# Tuning an antibody Fv against Immunity protein 50

This site on Immunity protein 50, from Gammaproteobacteria, mixes acidic side chains with aromatic rings and stretches of loop backbone. A binder has to cover the nonpolar surfaces while giving nearby polar groups either a partner or access to water.

Target sequence: MEVMDWRELQVFTGIDLNDSFVISWSLDKTCLVFELEASIWPESPAYKTPLANEYTCYRRMSLIFDQIESVDGLKPVEDVKPTSDPDMSKDYGCVDTLATTKFGYIMSGEFGVLKIVGGTLSLQFHT

Starting Fv: VH: EVKLEESGGGLVQPGGSMKLSCAASGFTSHKHKLDWVRQSPEKGLEWVAEIGRSSPNPAIHYAESVKGRFTVSRDDSKSSVYLQMNSLRAEDTGIYYCSGPPGTYWGQGTLVTVSA VL: QVVLTQSPGIMSASPGEKVTITCSASSSVKYFYWFQQKPGTSPKLWIYSASKLQSGVPARFRGSGSGTSYSLTISRMEAEDAATYYCQQLKGYLWTFGGGTKLEIK

Predicted structure:
Amino acid sequence: MEVMDWRELQVFTGIDLNDSFVISWSLDKTCLVFELEASIWPESPAYKTPLANEYTCYRRMSLIFDQIESVDGLKPVEDVKPTSDPDMSKDYGCVDTLATTKFGYIMSGEFGVLKIVGGTLSLQFHT
Amino acid sequence: EVKLEESGGGLVQPGGSMKLSCAASGFTSHKHKLDWVRQSPEKGLEWVAEIGRSSPNPAIHYAESVKGRFTVSRDDSKSSVYLQMNSLRAEDTGIYYCSGPPGTYWGQGTLVTVSA
Amino acid sequence: QVVLTQSPGIMSASPGEKVTITCSASSSVKYFYWFQQKPGTSPKLWIYSASKLQSGVPARFRGSGSGTSYSLTISRMEAEDAATYYCQQLKGYLWTFGGGTKLEIK
């Protein structure tokens, strides 16, 4: 079982996690969910032509780890100071790393340095 | 309206050091990764380094040919990305560009000549 | 690391001639691009997602291919098309470029 960086995962074809903004996250029993403003490239089926004043295509997307056995290193949202942009929008940085491991996943960002054991990763785009 | 402008190139001796700058304007540069790409007659276009969007730990990656010698960094208060080049070699000679994602925007380049 | 091999290295074409430039990859790639560069200028993104023309690129250009085999075609050569064309791929975080094809007008 190889360690695979998120760039090598088919589910992230046309999605740039290092250019995506983390909006919030939650853990409910065995389901870990990150809400993202995801950066979408033309190679993704979720791609839409950017609006007239937009630089890239951004879409709201849930990054879901379901049926996880455990997660270590996750900070509660209330314990993390959001980044404030000049336009008064707030985010919690980007997904700095995400990779598969033989036992699950590793993931990092302002939300913490995570070891996720077990689980199934999926994406859900919002309308 | 998007502009990338490289500076800091020049003549340097082998083993020397040089720091390049890429000033970004016309977009929210701190929200985007930037790449350094160089070009020489001998090797053509060669990717050098990537620095991810601003965060406490931006993603940073290097080409094998420069790993351990080059360091990329950013200063968002100046909307700038930097390439610190140490232990320079003749094969590092070329025009250095910064490039916006995903290769859509390029600066005009700055020439680095490594020669005795 | 993925190696991109462009063919030919140099070619000439008369106005109106069909031009085909090829680029082969040592392994399958996800993201594939073509760049045009004229002397004294920076590279310009020409074709993205293997086959989609960047804004402002003439309709006589076409990109095609998948996996390990890609091509750029000009249906009818024009003098302004004389340039060097580079293929480029992205696998993981690594950019790699082909060696370039210098296209000259006869």
């Amino acid at each position: 079982m190889e360690v695979m960086d998120w760039r090598e995962l088919q589910v992230f074809t046309g999605i740039d996690l290092n250019d995506s903004f983390v909006i919030s996250w939650s853990l409910d029993k065995t389901c870990l969910v990150f809400e993202l403003e995801a950066s979408i490239w033309p190679e993704s089926p979720a791609y839409k032509t950017p609006l007239a004043n937009e630089y890239t295509c951004y879409r709201r997307m849930s990054l879901i780890f379901d049926q996880i056995e455990s997660v270590d290193g996750l900070k509660p949202v209330e314990d993390v100071k959001p980044t404030s942009d000049p336009d008064m929008s707030k985010d919690y940085g980007c997904v700095d790393t995400l990779a598969t491991t033989k036992f699950g996943y590793i993931m990092s960002g302002e939300f913490g340095v995570l070891k996720i054991v077990g689980g199934t990763l999926s994406l859900q785009f919002h309308t | 309206e998007v502009k990338l402008e490289e500076s800091g190139g020049g003549l340097v001796q082998p083993g020397g050091s040089m720091k390049l700058s890429c000033a970004a304007s016309g977009f929210t540069s701190h929200k985007h990764k930037l790449d350094w790409v160089r070009q020489s007659p001998e090797k053509g276009l060669e990717w050098v380094a990537e620095i991810g969007r601003s965060s406490p730990n931006p993603a940073i990656h290097y080409a094998e040919s420069v790993k351990g010698r080059f360091t990329v960094s950013r200063d968002d208060s100046k909307s700038s990305v930097y390439l610190q080049m140490n232990s320079l070699r003749a094969e590092d000679t070329g025009i250095y560009y910064c490039s916006g994602p995903p290769g859509t925007y390029w600066g005009q380049g700055t020439l680095v000549t490594v020669s005795a | 690391q993925v190696v991109l091999t462009q063919s030919p290295g140099i070619m000439s074409a008369s106005p109106g001639e069909k031009v085909t430039i090829t680029c082969s990859a040592s392994s399958s790639v996800k993201y594939f691009y073509w760049f045009q560069q004229k002397p004294g200028t920076s590279p310009k993104l020409w074709i993205y997602s293997a086959s989609k023309l960047q804004s402002g690129v003439p309709a006589r250009f076409r990109g095609s291919g998948s996996g390990t085999s890609y091509s750029l075609t000009i249906s009818r050569m024009e003098a302004e098309d004389a340039a060097t064309y580079y293929c480029q791929q992205l696998k993981g975080y690594l950019w790699t470029f082909g060696g370039g094809t210098k296209l000259e007008i006869k």

All structures here are computed, and each effect on binding is a prediction drawn from the modelled interface, with nothing measured. Numbering runs sequentially along each chain, with binder residues marked VH or VL.

In the starting model, VH F27, H32 and Y105 gather around target Y55, and VH K33 forms a salt bridge with target D16. VL mainly covers target W41, P42 and E43 and the loop containing T13 and G14.

## 1. VL Y31L/Y93L

VL Y31L/Y93L ranks far worse than the starting design. In CDR-L1, Y31 hydrogen-bonds to the backbone of target G14 and rests against G14, W41 and E43, whereas Y93 in CDR-L3 has no consistent partner. Leucine cannot make that side-chain bond, but the variant has no reliable pose and the two effects cannot be separated.

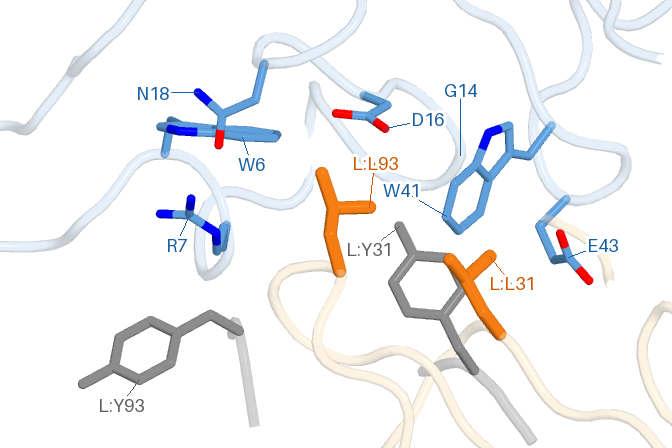
VL Y31L/Y93L with target R7, G14, W41 and E43, showing old side chains in gray, new ones in orange and target residues in blue. The close-ups each come from a single predicted structure, whose polar contacts are dashed; the description keeps to bonds found in a majority of the models.

## 2. VL Y31S

With VL Y31S alone, predicted affinity is far lower. Serine keeps a hydroxyl but is probably too short to reach target G14, and it has no ring to lay against W41. The Fv can no longer be placed with confidence.

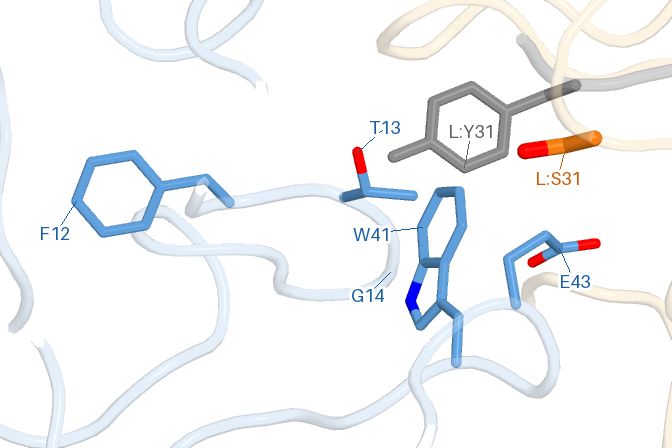
VL Y31S with target G14, W41 and E43.

## 3. VL Y31L/S49A

VL Y31L/S49A is predicted to be severely damaging. Besides removing the tyrosine, it deletes the CDR-L2 hydroxyl that hydrogen-bonds to target E43. The resulting pose is uncertain, and the alanine's own cost is unknown.

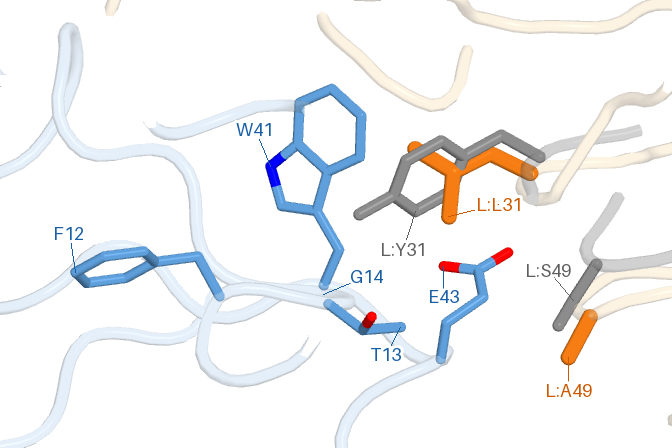
VL Y31L/S49A with target G14, W41 and E43.

## 4. VL Y31F

The VL Y31F variant is expected to be a much weaker binder. Phenylalanine retains the ring and lacks only the hydroxyl, yet no dependable pose emerges. Together with the serine result, this suggests that the site needs both parts of tyrosine, with the ring holding the hydroxyl within reach of the target G14 backbone.

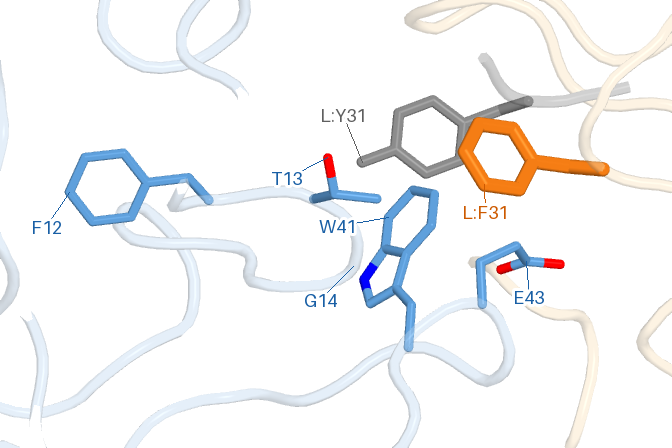
VL Y31F with target T13, G14, W41 and E43.

## 5. VH P56E/VL Y31K

Combining VH P56E and VL Y31K lowers predicted affinity sharply. In CDR-H2, P56 only grazes target E110, so glutamate there could bring like charges together, while lysine replaces the tyrosine beside target G14 and W41. The complex is too uncertain to confirm any repulsion.

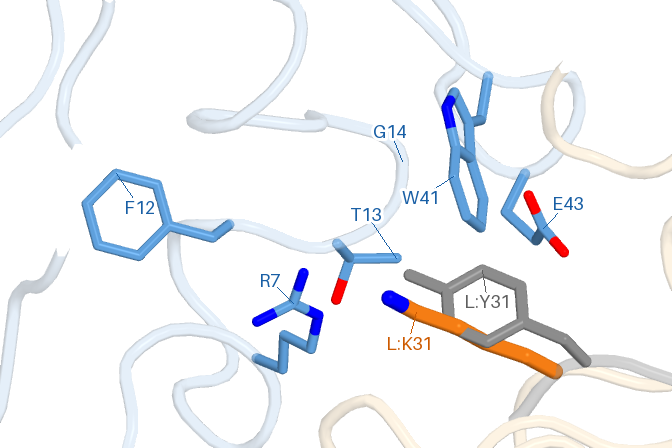
The VL Y31K mutation with target R7, G14, W41 and E43.

## 6. VL Y31K

On its own, VL Y31K ranks worse than the running best. Lysine could in principle pair with target E43 in place of the tyrosine's contacts, but no trustworthy pose supports that. The loss is smaller than in variant 5, which suggests that VH P56E adds a penalty there.

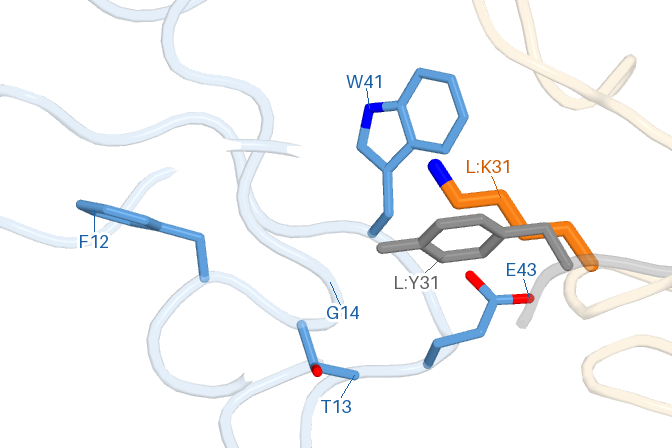
VL Y31K with target F12, G14, W41 and E43.

## 7. VH N57T/VL Y31T

VH N57T/VL Y31T ranks far worse. N57 in CDR-H2 has no stable target contact at this stage, so the likelier cause is the short threonine failing to span target G14 and W41 as VL Y31 does. Neither mutation is isolated, and the binding geometry is unresolved.

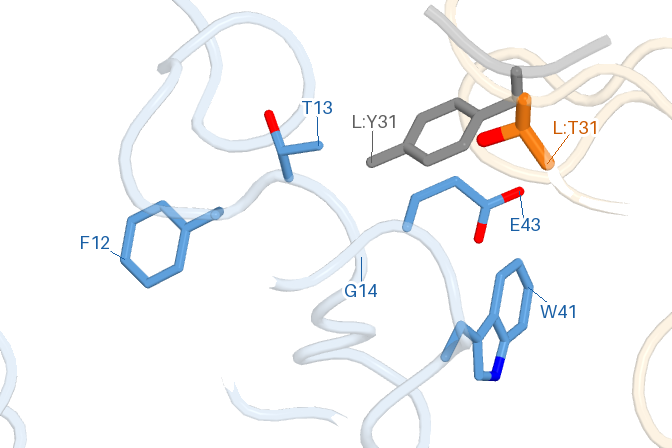
The VL Y31T mutation with target G14, W41 and E43.

## 8. VL Y31L/Y48M

Predicted affinity is lower for VL Y31L/Y48M. VL L31 still meets target W41 and E43, and the framework methionine takes over the contact with target P42. However, the bond to target G14 disappears, as do those from VL K30 to target T13 and the R7 backbone.

New VH contacts with target Y55 and Y58 apparently fail to compensate. Preserving the packing seems insufficient once CDR-L1 loses its polar attachments.

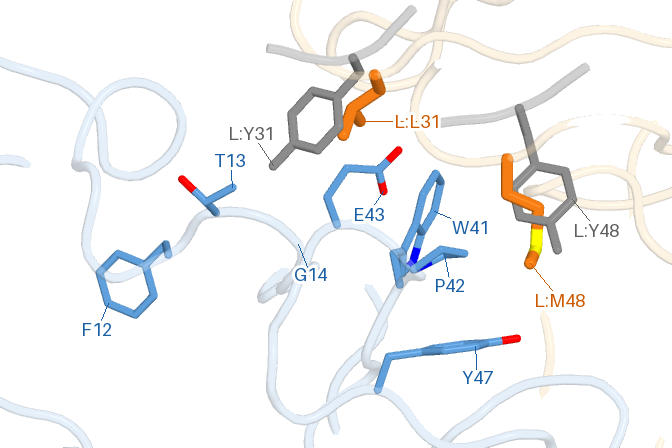
VL Y31L/Y48M with target G14, W41, P42 and E43.

## 9. VL S49K/K91N

VL S49K/K91N is predicted to be damaging. VL K49 lies against target E43 but loses serine's hydrogen bond and forms no salt bridge, a reminder that opposite charges need suitable geometry to pair. In CDR-L3, N91 gives up a marginal contact with target E8.

Nearby, VL Y33 gains a hydrogen bond to target E43, and VL Y31 loses its packing against G14. Either mutation could be responsible, and the starting design remains the running best.

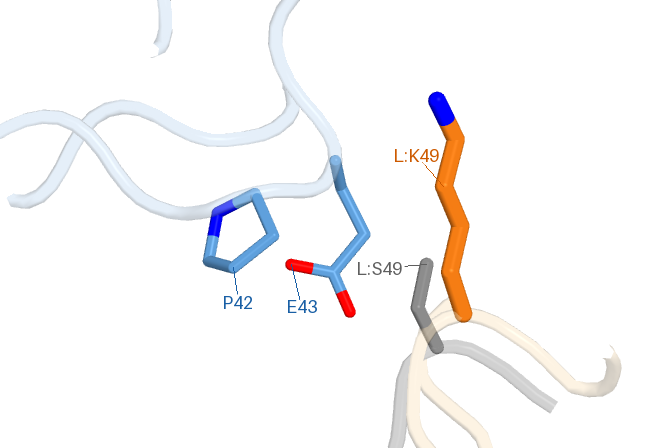
The VL S49K mutation with target P42 and E43.

## 10. VH P102R

VH P102R is predicted to be advantageous and becomes the running best. The CDR-H3 proline hardly reaches target W41, whereas arginine lies against W41 and P42. It makes no salt bridge, so its length and flat guanidinium group probably matter more than charge pairing.

Elsewhere, VH K31 gains a salt bridge to target D91, VH H32 hydrogen-bonds to Y58, and VH V2 meets N53. These may contribute too, although VL K30 loses its bond to the target R7 backbone and VL Y31 its packing against G14.

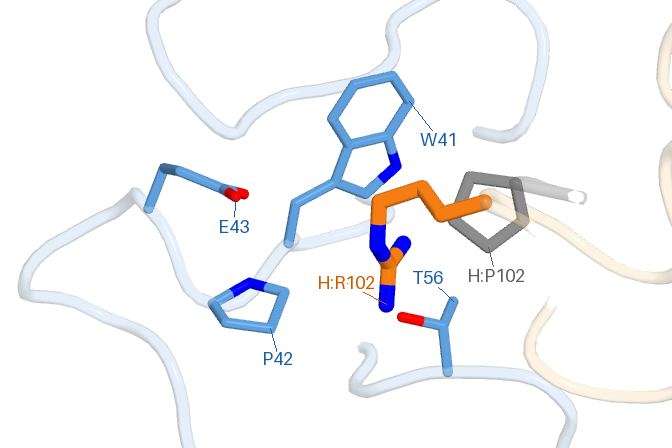
VH P102R with target W41, P42, E43 and T56.

## 11. VH T28A/R102P

VH T28A/R102P ranks worse than the new running best. Restoring proline gives up the packing against target W41 and P42, leaving a faint touch on Y55. In CDR-H1, alanine loses threonine's hydrogen bonds to the target N53 backbone, while VH K31 switches from target D91 to D87. Given variant 10, the reversion plausibly explains the drop, though T28A may add to it.

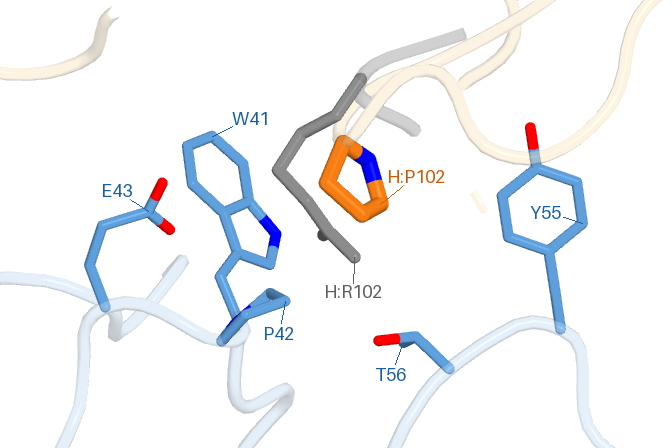
The VH R102P mutation with target W41, P42 and Y55.

## 12. VL K30T

VL K30T is predicted to be tolerated, ranking about level with the running best, and is not carried forward. Lysine's hydrogen bond to target T13 gives way to a glancing contact. That bond seems to be worth little, perhaps because water readily replaces it.

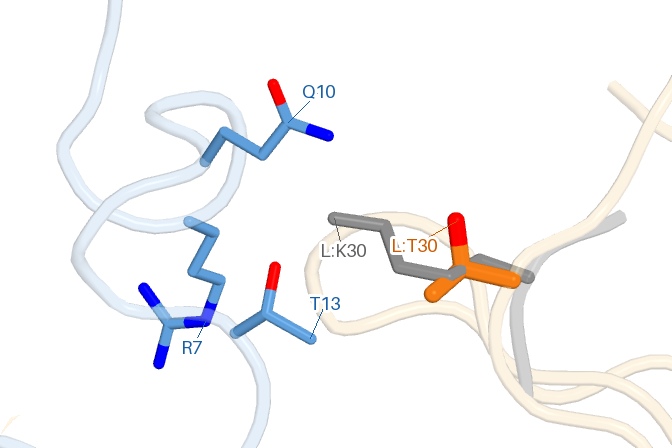
VL K30T with target R7, Q10 and T13.

## 13. VH H30R/P101I

Adding VH H30R/P101I is expected to give a stronger binder, and both mutations are kept. In CDR-H3, isoleucine retains proline's contact with target Y55 and extends to T56. In CDR-H1, histidine only brushes target P86, and arginine finds no steady partner.

VH Y105 and R53 gain hydrogen bonds to the backbones of target Y55 and S20, respectively. VH V2 shifts from target N53 to Y55, and VH H32 releases Y58. The contacts point to P101I as the likelier contributor, but no variant isolates it.

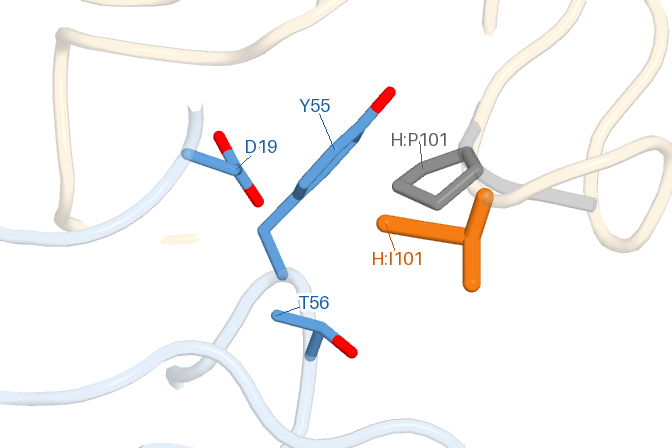
The VH P101I mutation with target D19, Y55 and T56.

## 14. VH P56I

With VH P56I, predicted affinity is higher, and the mutation joins the running best. Where proline skims target E110, isoleucine settles against G109 and E110. A branched, uncharged side chain may suit the exposed backbone at glycine while avoiding the repulsion suspected for P56E. The bond from VL K30 to the target R7 backbone, which comes and goes between models, is lost here.

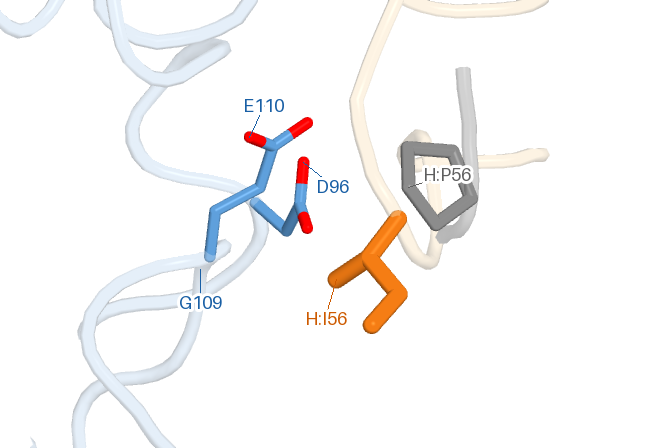
VH P56I with target D96, G109 and E110, the old binder overlaid on the new pose.

## What this target wants from a binder

The overall best design carries VH H30R/P56I/P101I/P102R with an unchanged VL, and it ranks far better than the start, with a confidently predicted interface.

Final Fv: VH: EVKLEESGGGLVQPGGSMKLSCAASGFTSRKHKLDWVRQSPEKGLEWVAEIGRSSINPAIHYAESVKGRFTVSRDDSKSSVYLQMNSLRAEDTGIYYCSGIRGTYWGQGTLVTVSA VL: QVVLTQSPGIMSASPGEKVTITCSASSSVKYFYWFQQKPGTSPKLWIYSASKLQSGVPARFRGSGSGTSYSLTISRMEAEDAATYYCQQLKGYLWTFGGGTKLEIK

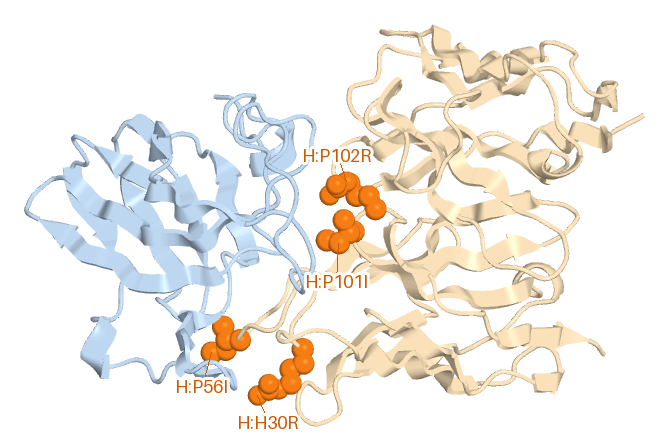
The final complex, with the target in pale blue, the binder in pale orange and the VH H30R/P56I/P101I/P102R side chains as orange spheres.

The predictions favor tyrosine at VL 31, with its ring against target W41 and E43 and its hydroxyl at the G14 backbone. Every variant replacing it ranks worse, even with phenylalanine. A small hydrogen-bond donor at VL 49 appears to suit target E43, although that position is only changed alongside others. VL 30 accepts threonine.

On VH, the predictions favor side chains that reach farther than proline: arginine at 102 against target W41, isoleucine at 56 against G109 and E110, and probably isoleucine at 101. The last joins VH V2, F27, H32 and Y105 around target Y55. In the final model, basic VH side chains meet the target's acids, with K31 pairing with D85 and D91, K33 with D16, and R53 with D91, though none is tested by mutation.

The predictions argue against replacing VL Y31, returning VH 102 to proline or, more tentatively, putting an acid at VH 56. They also give no support to adding lysine simply because target E43 is close by.